# Interface mutations in a nanobody designed against Gar1

The target is Gar1 from Sulfolobaceae, a protein of the H/ACA RNA-protein complex. Its binding site consists of beta strands and adjoining loops, with hydrophobic side chains bordered by charged ones.

Target sequence: MRSTKTIPIGEFESLVLGDKWLIRADSNFDYAKNDPSGLVLLDKNQRRVAKVLDVLGNVSKPYLLAEPMASIPSGKIFLEIPQRKHSRKNRR

Starting nanobody (VHH) sequence: QLQLVESGGGLVQAGGSMRLSCAASGSISDYFMGWHRQAPGKQRELVAAIAKNYTIYDDSVKGRFTISRDNTKNTVYLQMNSLKVEDTAVYYCARYALFPSSPEYWGQGTQVTVSS

Computed backbone of the complex, before any changes:
């Protein structure tokens, strides 16, 4: 079965630092407890469009800095959250 | 309103090292910070920029220069190693607006002169 989860995270805001993406975040994702650096961003069709490089702003107005992997999406962007898999033990 | 003050410049021999500091009069923790430089007769150009942790460098300084920040001291640094005569310039610290992301506040600059 699939082992990843996606959550809506925000929308494209602008280009920065030449060719990087600034994404205005608008989700309930807890940036204070979770660092999304290195995670993949998806468009509404679940295609990979960017990789998170860093987080800017504060907890009430966060932005994601991202490395593009595809064309700028025009709609909602999603964060792909890898599901950690353990041995056969439990997942409870 | 925000003031940025660069220090640490001066004369250095080629191959030497120098560390620049940029003290801000207010918080920088939520912003891109950058170092730019302007040689005589040239336009001001980006040397390095730093987000929270992510850094970017002009190709001419990669491997020789390191940008860093200490948000508790509202200070940004530029460590410059293996200096070359072509690194001679006035170096400016900048705080970037978040949207659009571009330099909004500038320091007055500090001169770096590399002698052969």
């Amino acid at each position: 079965m699939r082992s990843t989860k996606t959550i809506p995270i925000g929308e494209f805001e602008s280009l920065v630092l030449g060719d990087k993406w600034l994404i205005r975040a608008d989700s309930n994702f807890d940036y204070a407890k979770n660092d999304p650096s290195g995670l993949v961003l998806l468009d509404k069709n679940q295609r990979r469009v960017a990789k998170v490089l860093d987080v800017l702003g504060n907890v009430s107005k966060p932005y994601l800095l991202a490395e593009p992997m595809a064309s700028i999406p025009s709609g909602k962007i999603f964060l792909e959250i890898p599901q950690r898999k353990h041995s056969r033990k439990n997942r409870r | 309103q925000l003031q940025l003050v660069e220090s640490g410049g001066g004369l250095v021999q080629a191959g030497g090292s120098m560390r620049l500091s940029c003290a801000a009069s207010g918080s920088i923790s939520d912003y891109f910070m950058g170092w730019h430089r302007q040689a005589p007769g040239k336009q001001r150009e980006l040397v390095a920029a730093i987000a929270k942790n992510y850094t970017i460098y002009d190709d001419s300084v990669k491997g020789r220069f390191t940008i860093s920040r200490d948000n508790t001291k509202n200070t940004v640094y530029l460590q410059m190693n293996s200096l070359k005569v072509e690194d001679t310039a006035v170096y400016y610290c900048a705080r970037y607006a978040l949207f659009p992301s571009s330099p909004e506040y500038w320091g007055q600059g500090t001169q770096v002169t590399v002698s052969s």

Numbering is sequential along each chain and follows no antibody scheme. On the target, V16, L17, L56, Y63 and L65 provide nonpolar surface, while E13 and D54 supply negative charge. All three CDR loops of the starting binder meet this site, and each step mutates the current lead, the best design so far. All structures and outcomes are computed predictions, with no assay behind them.

## Step 1: K52L

The K52L mutation leaves the binder's predicted affinity about the same. In CDR2, lysine and leucine both hydrogen-bond to target D54 through the backbone, which suggests that the lysine side chain contributes little. The starting design remains the current lead.

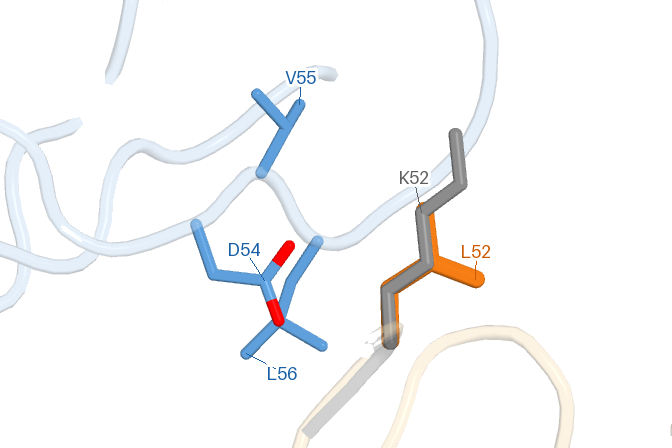
K52L beside target D54, V55 and L56, with the old side chain gray, the new one orange and target residues blue. Each close-up shows one of several predicted models, with close polar atoms joined by dashes; the text counts only contacts that most of the models share.

## Step 2: Y54S

Y54S makes predicted binding much weaker. Binder Y54, in CDR2, rests against target K20, L53, D54 and L65, and its backbone hydrogen-bonds to that aspartate. The serine variant cannot be placed reliably on the target, probably because so short a side chain cannot cover the same surface as the ring.

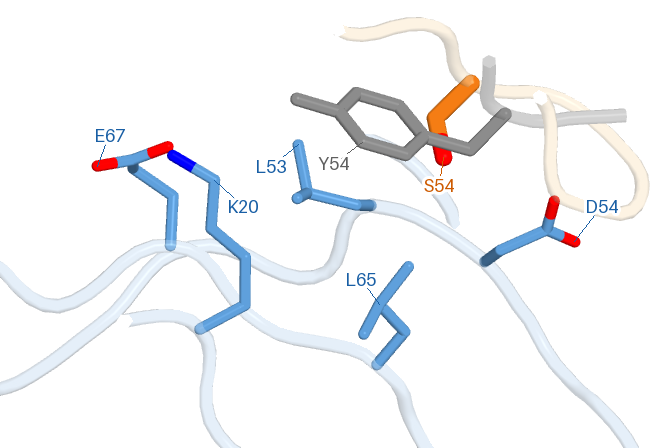
Y54S with target K20, L53, D54 and L65.

## Step 3: N53F and Y54F

The N53F/Y54F variant is predicted to be a severely impaired binder. Both original CDR2 residues form backbone hydrogen bonds to target D54, whereas the variant has no dependable binding pose. Either added bulk at binder position 53 or loss of the tyrosine hydroxyl could be responsible, and the pair does not separate them.

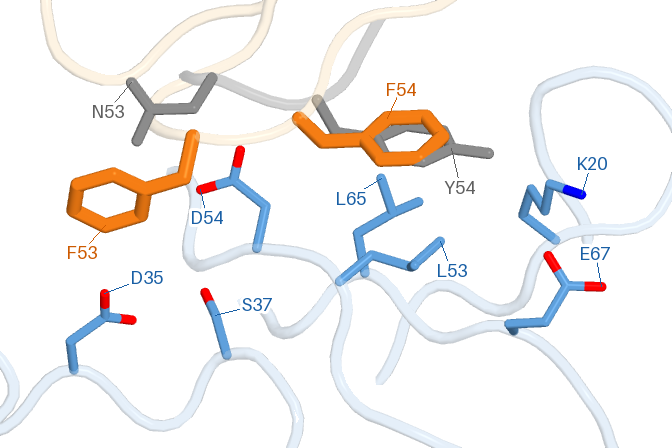
N53F and Y54F near target K20, D35, L53, D54 and L65.

## Step 4: A51R

A51R is classed as strongly affinity-reducing in the prediction. The methyl group of binder A51, in CDR2, fits against target D54 and L56. Arginine could in principle pair with the aspartate, but no credible complex emerges, suggesting that there is too little room for it.

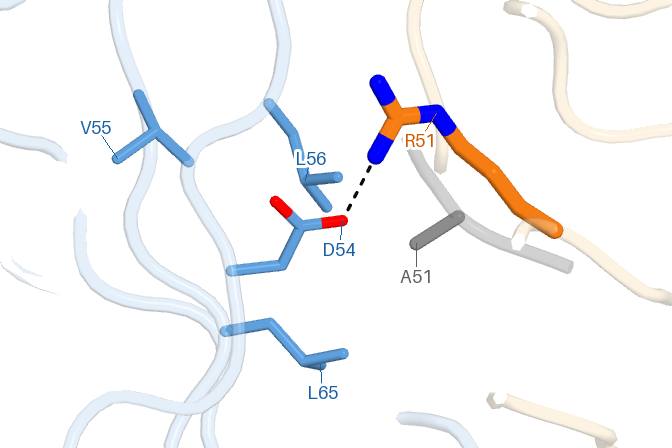
A51R beside target D54, V55, L56 and L65.

## Step 5: F32S

In CDR1, F32S sharply decreases the binder's computed affinity. The phenylalanine contacts target V16, L17, L56 and L65, and with serine the binder's placement becomes uncertain. A small polar group is presumably a poor partner for this aliphatic patch.

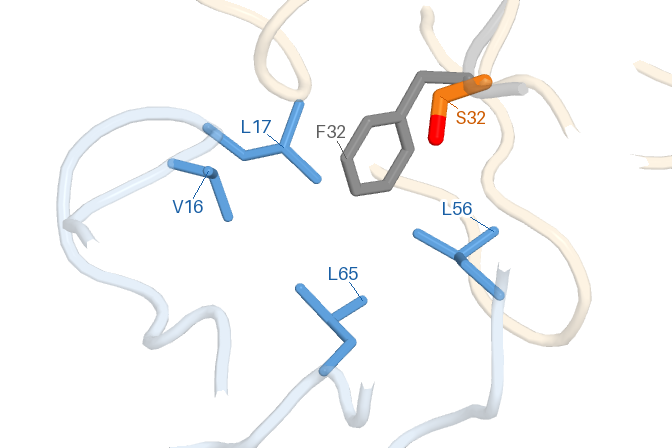
F32S laid onto the earlier design's pose, with target V16, L17, L56 and L65.

## Step 6: Y54D

Y54D makes modelled binding far weaker, and no reliable pose remains. Aspartate removes the ring that lies on target L53 and L65 and would bring a negative charge close to target D54. Since serine also fares badly, lost packing may be explanation enough.

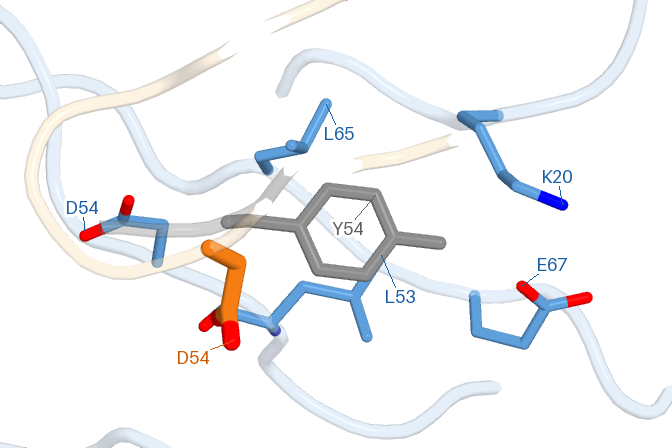
Y54D with target K20, L53, D54, L65 and E67.

## Step 7: F99K

The F99K variant is predicted to be an impaired binder. Binder F99, in CDR3, lies against target E13. Although lysine offers the opposite charge to that glutamate, the variant has no well-defined pose, so charge matching alone appears insufficient here.

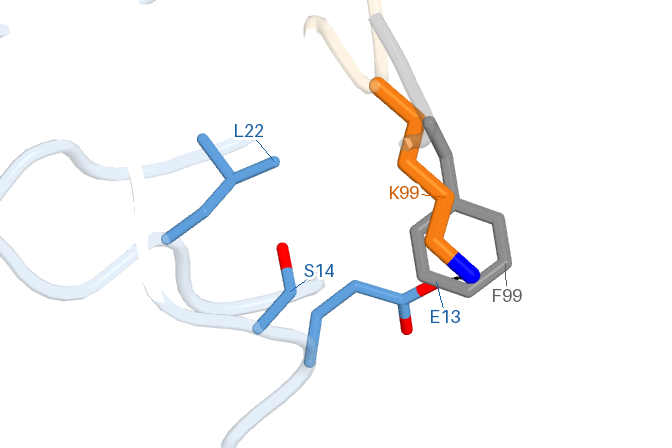
F99K near target E13, S14 and L22.

## Step 8: F32L

F32L is computed to be strongly affinity-enhancing. Where phenylalanine reaches target V16, L17, L56 and L65, leucine contacts only L17. However, binder Y96 now meets target V16, and binder S101 hydrogen-bonds to target S14 and the backbone of target L15. A smaller side chain that stays hydrophobic, unlike serine, may let CDR3 settle against the site. This variant becomes the current lead.

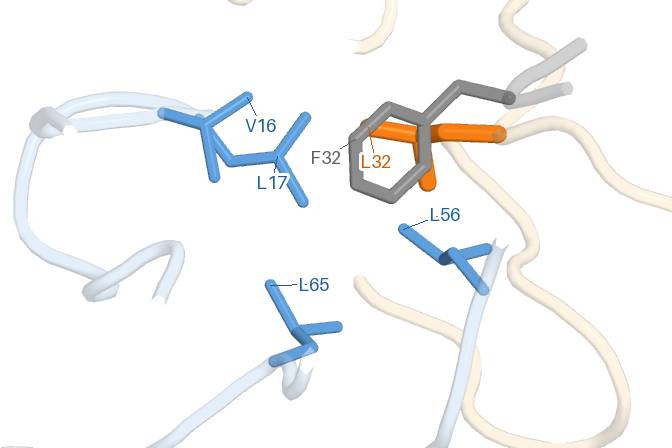
F32L with target V16, L17, L56 and L65.

## Step 9: Y54N and L98N

Together, Y54N and L98N greatly decrease predicted affinity. In the current lead, Y54 covers target L53, D54 and L65, while L98 in CDR3 sits on target L56 and Y63. The double mutant cannot be positioned with confidence. Small polar amides probably suit these surfaces poorly, though neither mutation is tested alone.

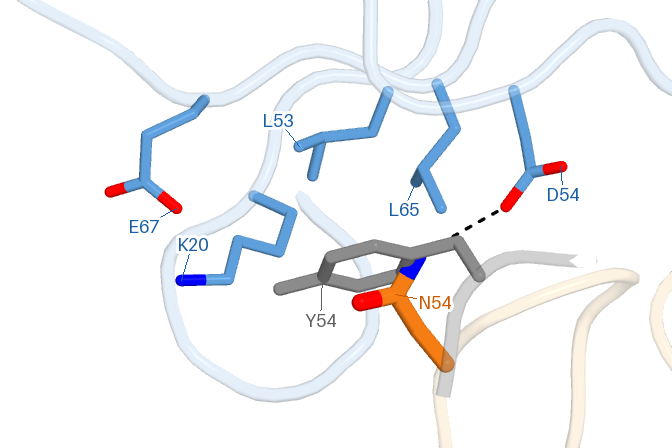
Y54N beside target K20, L53, D54 and L65.

## Step 10: K52R and F99S

K52R with F99S makes predicted binding stronger. Binder R52 keeps the backbone hydrogen bond to target D54 and adds salt bridges to target D35 and D54, a hydrogen bond to target S37 and contact with target V55. Its broad guanidinium group is well suited to engaging several partners at once.

Binder S99 trades the phenylalanine's packing against target E13 for hydrogen bonds to target E13 and Y63, and also lies against that tyrosine. Binder S101 loses its bonds to target S14 and L15. The gain cannot be assigned to either mutation alone, and both are carried forward.

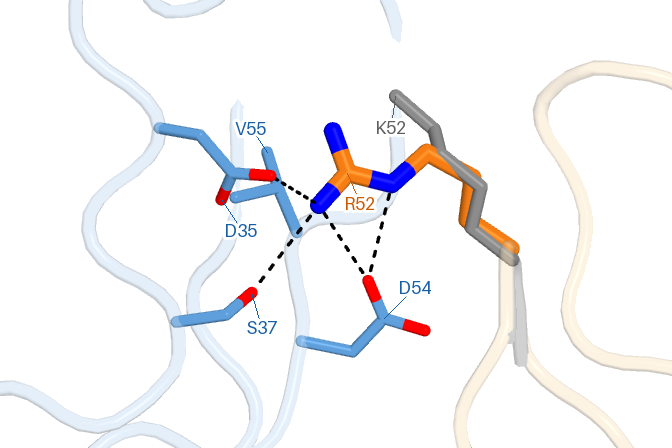
K52R with target D35, S37, D54 and V55.

## Step 11: A51Y

The A51Y variant is modelled as a greatly impaired binder. An aromatic ring replaces the methyl group tucked against target D54 and L56, and no trustworthy pose results. As with arginine, crowding is the likely cause.

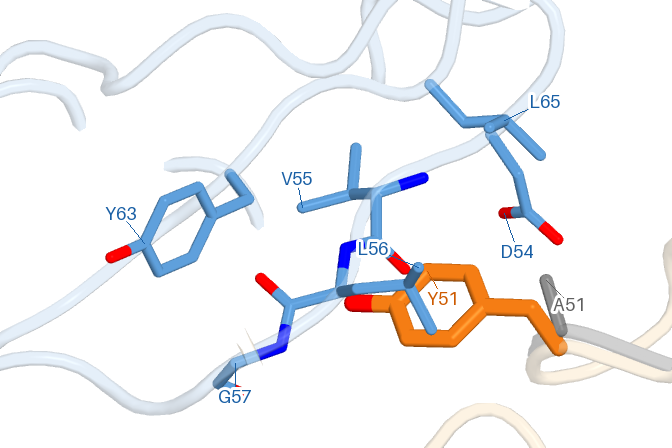
A51Y laid onto the earlier design's pose, with target D54, L56, Y63 and L65.

## Step 12: A51S

A51S falls in the affinity-reducing class by prediction. Serine stays against target D54 and hydrogen-bonds to it, but gives up alanine's contact with target L56. Binder D30 loses its packing and backbone hydrogen bond with target G57, and binder R52 loses its salt bridge to target D35. Even a hydroxyl seems to disturb the fit, despite a new hydrogen bond from binder S99 to target K61.

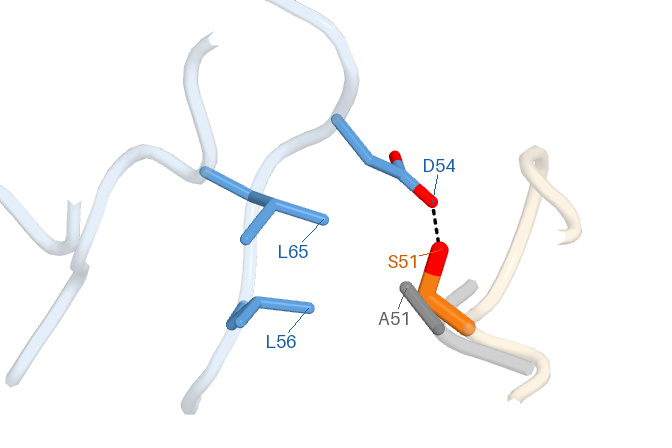
A51S beside target D54, L56 and L65.

## Step 13: A51E

The A51E mutation greatly decreases the binder's expected affinity and leaves its placement unresolved. Glutamate would add both bulk and negative charge where alanine meets target D54 and L56. Large basic, aromatic and acidic residues all do badly here, pointing to size as the main constraint.

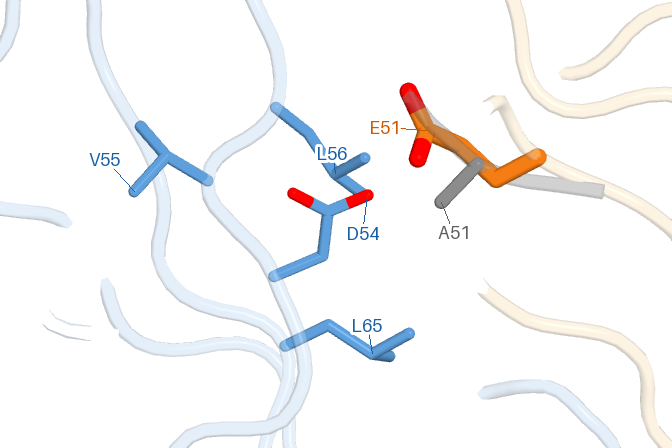
A51E with target D54, V55, L56 and L65.

## Step 14: P100V

P100V makes no appreciable difference to predicted binding. Binder P100, in CDR3, contacts target L22, L56 and Y63, whereas valine only grazes target S14. Binder S99 also loses its hydrogen bond to target E13. New contacts of binder L32 with target V16 and binder S101 with target L15 may compensate. The current lead keeps proline.

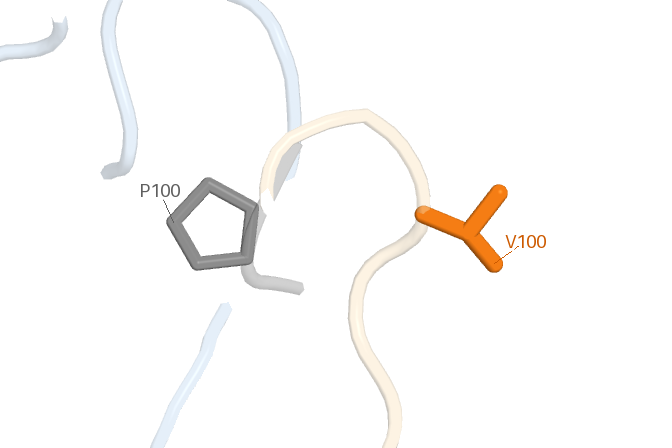
P100V with the old binder laid onto the new pose and no target residue near enough to draw.

## Step 15: N53D

The N53D variant is predicted to be an improved binder. The backbone hydrogen bond to target D54 persists, although the new aspartate puts a like charge near it. Binder L32 gains contact with target V16, and binder P100 with target E13 and S14. Meanwhile, binder Y54 leaves target L65, and binder S99 loses its hydrogen bond to target E13. The local contacts do not explain the gain, which may reflect a small adjustment across the interface. N53D is carried forward.

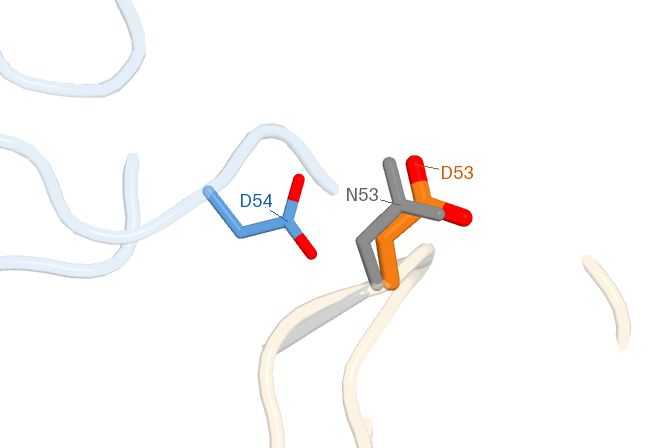
N53D beside target D54.

## Step 16: P100S

P100S is computed to be affinity-reducing. Proline in the current lead rests on target E13 and S14, while serine merely brushes target S14 and L15. Binder Y54 regains target L65, but binder I56 loses contact with target K20, as does binder S99 with target E13. Given the earlier tolerance of valine, this position may prefer a nonpolar residue that restricts loop motion.

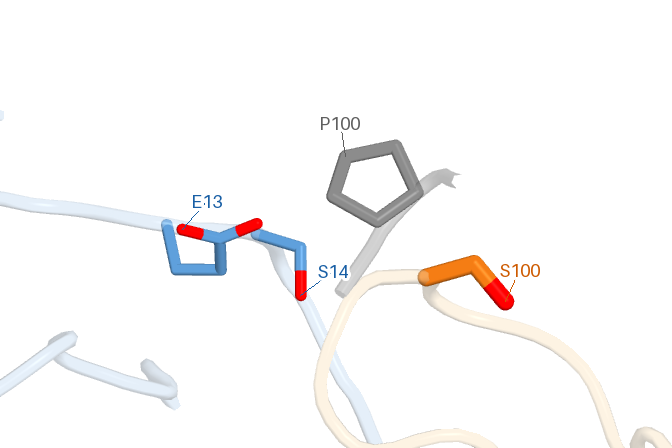
P100S near target E13 and S14.

## Step 17: Y31L and R52K

Combined, Y31L and R52K sharply decrease modelled affinity. Binder Y31, in CDR1, has only marginal contact with target L56, whereas binder R52 engages target D35, S37, D54 and V55. Neither replacement holds a consistent contact, and the pose shifts. Binder D30 loses its hydrogen bond to target N58, and binder P100 leaves target S14. Loss of the arginine network is a plausible cause, but Y31L may contribute.

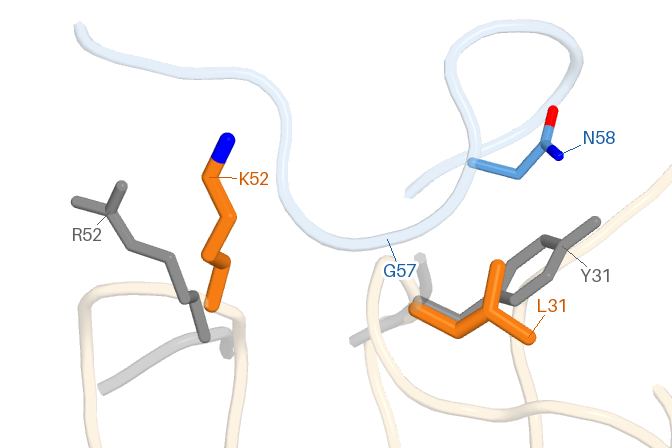
Y31L and R52K with target G57 and N58, the old binder laid onto the new pose.

## Step 18: R52N

R52N makes predicted binding much weaker. The salt bridges to target D35 and D54 disappear, and the binder adopts a different pose in which asparagine lies against target L17. A short neutral amide probably cannot span the acidic pair. Although the starting lysine is replaceable by leucine, the current lead appears to depend on its arginine.

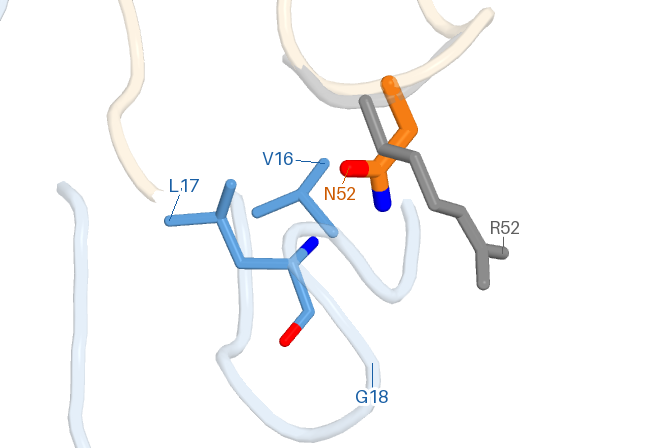
R52N with target V16, L17 and G18, the old binder laid onto the new pose.

## Step 19: S99D

The S99D variant is predicted to be a severely impaired binder. Serine sits against target E13, while aspartate contacts target Y63 and brings a negative charge near the glutamate, making repulsion a likely cause. Among wider rearrangements, binder L32 moves from target V16 to L56, binder framework residue L46 leaves target L17, and binder D30 touches target N58 without its former hydrogen bond. The current lead keeps serine.

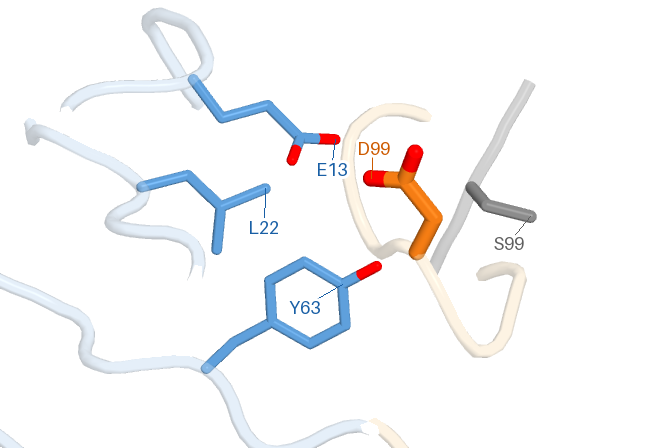
S99D with target E13, L22 and Y63, the old binder laid onto the new pose.

## Final design and target preferences

The best design of the series is the step 15 variant, carrying F32L, K52R, N53D and F99S. It is predicted to bind far better than the start, and its interface is modelled with confidence.

Final sequence: QLQLVESGGGLVQAGGSMRLSCAASGSISDYLMGWHRQAPGKQRELVAAIARDYTIYDDSVKGRFTISRDNTKNTVYLQMNSLKVEDTAVYYCARYALSPSSPEYWGQGTQVTVSS

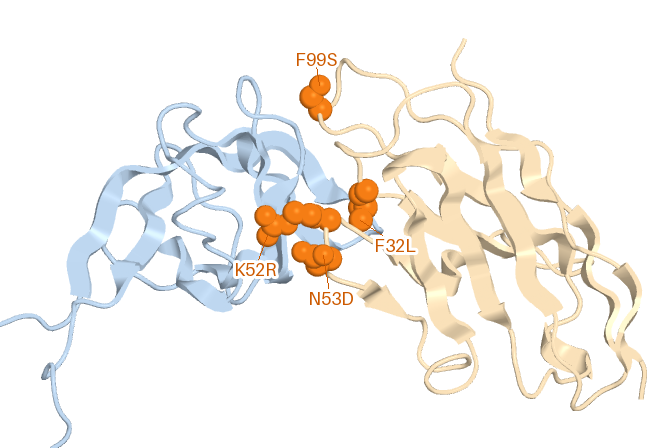
The final complex, with the target pale blue, the binder pale orange and side chains that differ from the start as orange spheres.

The predictions favor a CDR2 whose backbone hydrogen-bonds to target D54. Within this loop they favor a small alanine at 51, arginine at 52 to reach target D35, S37 and D54, and tyrosine at 54 to lie against target L53. Aspartate is preferred to asparagine at binder position 53, for reasons that remain unclear.

Over the hydrophobic surface, they favor leucine at binder position 32, which shares target V16 and L17 with binder Y96. Binder L98 covers target L22, L56 and Y63, and binder D30 holds target G57 and N58, although positions 30, 96 and 98 are not tested individually. Near target E13, the favored binder has a neutral serine at 99, introduced only alongside K52R, and proline at 100, where valine is comparable in an earlier lead.

The predictions disfavor bulk or polarity at binder position 51, small polar residues at 32, 54 and 100, a short amide at 52, and either charge at 99.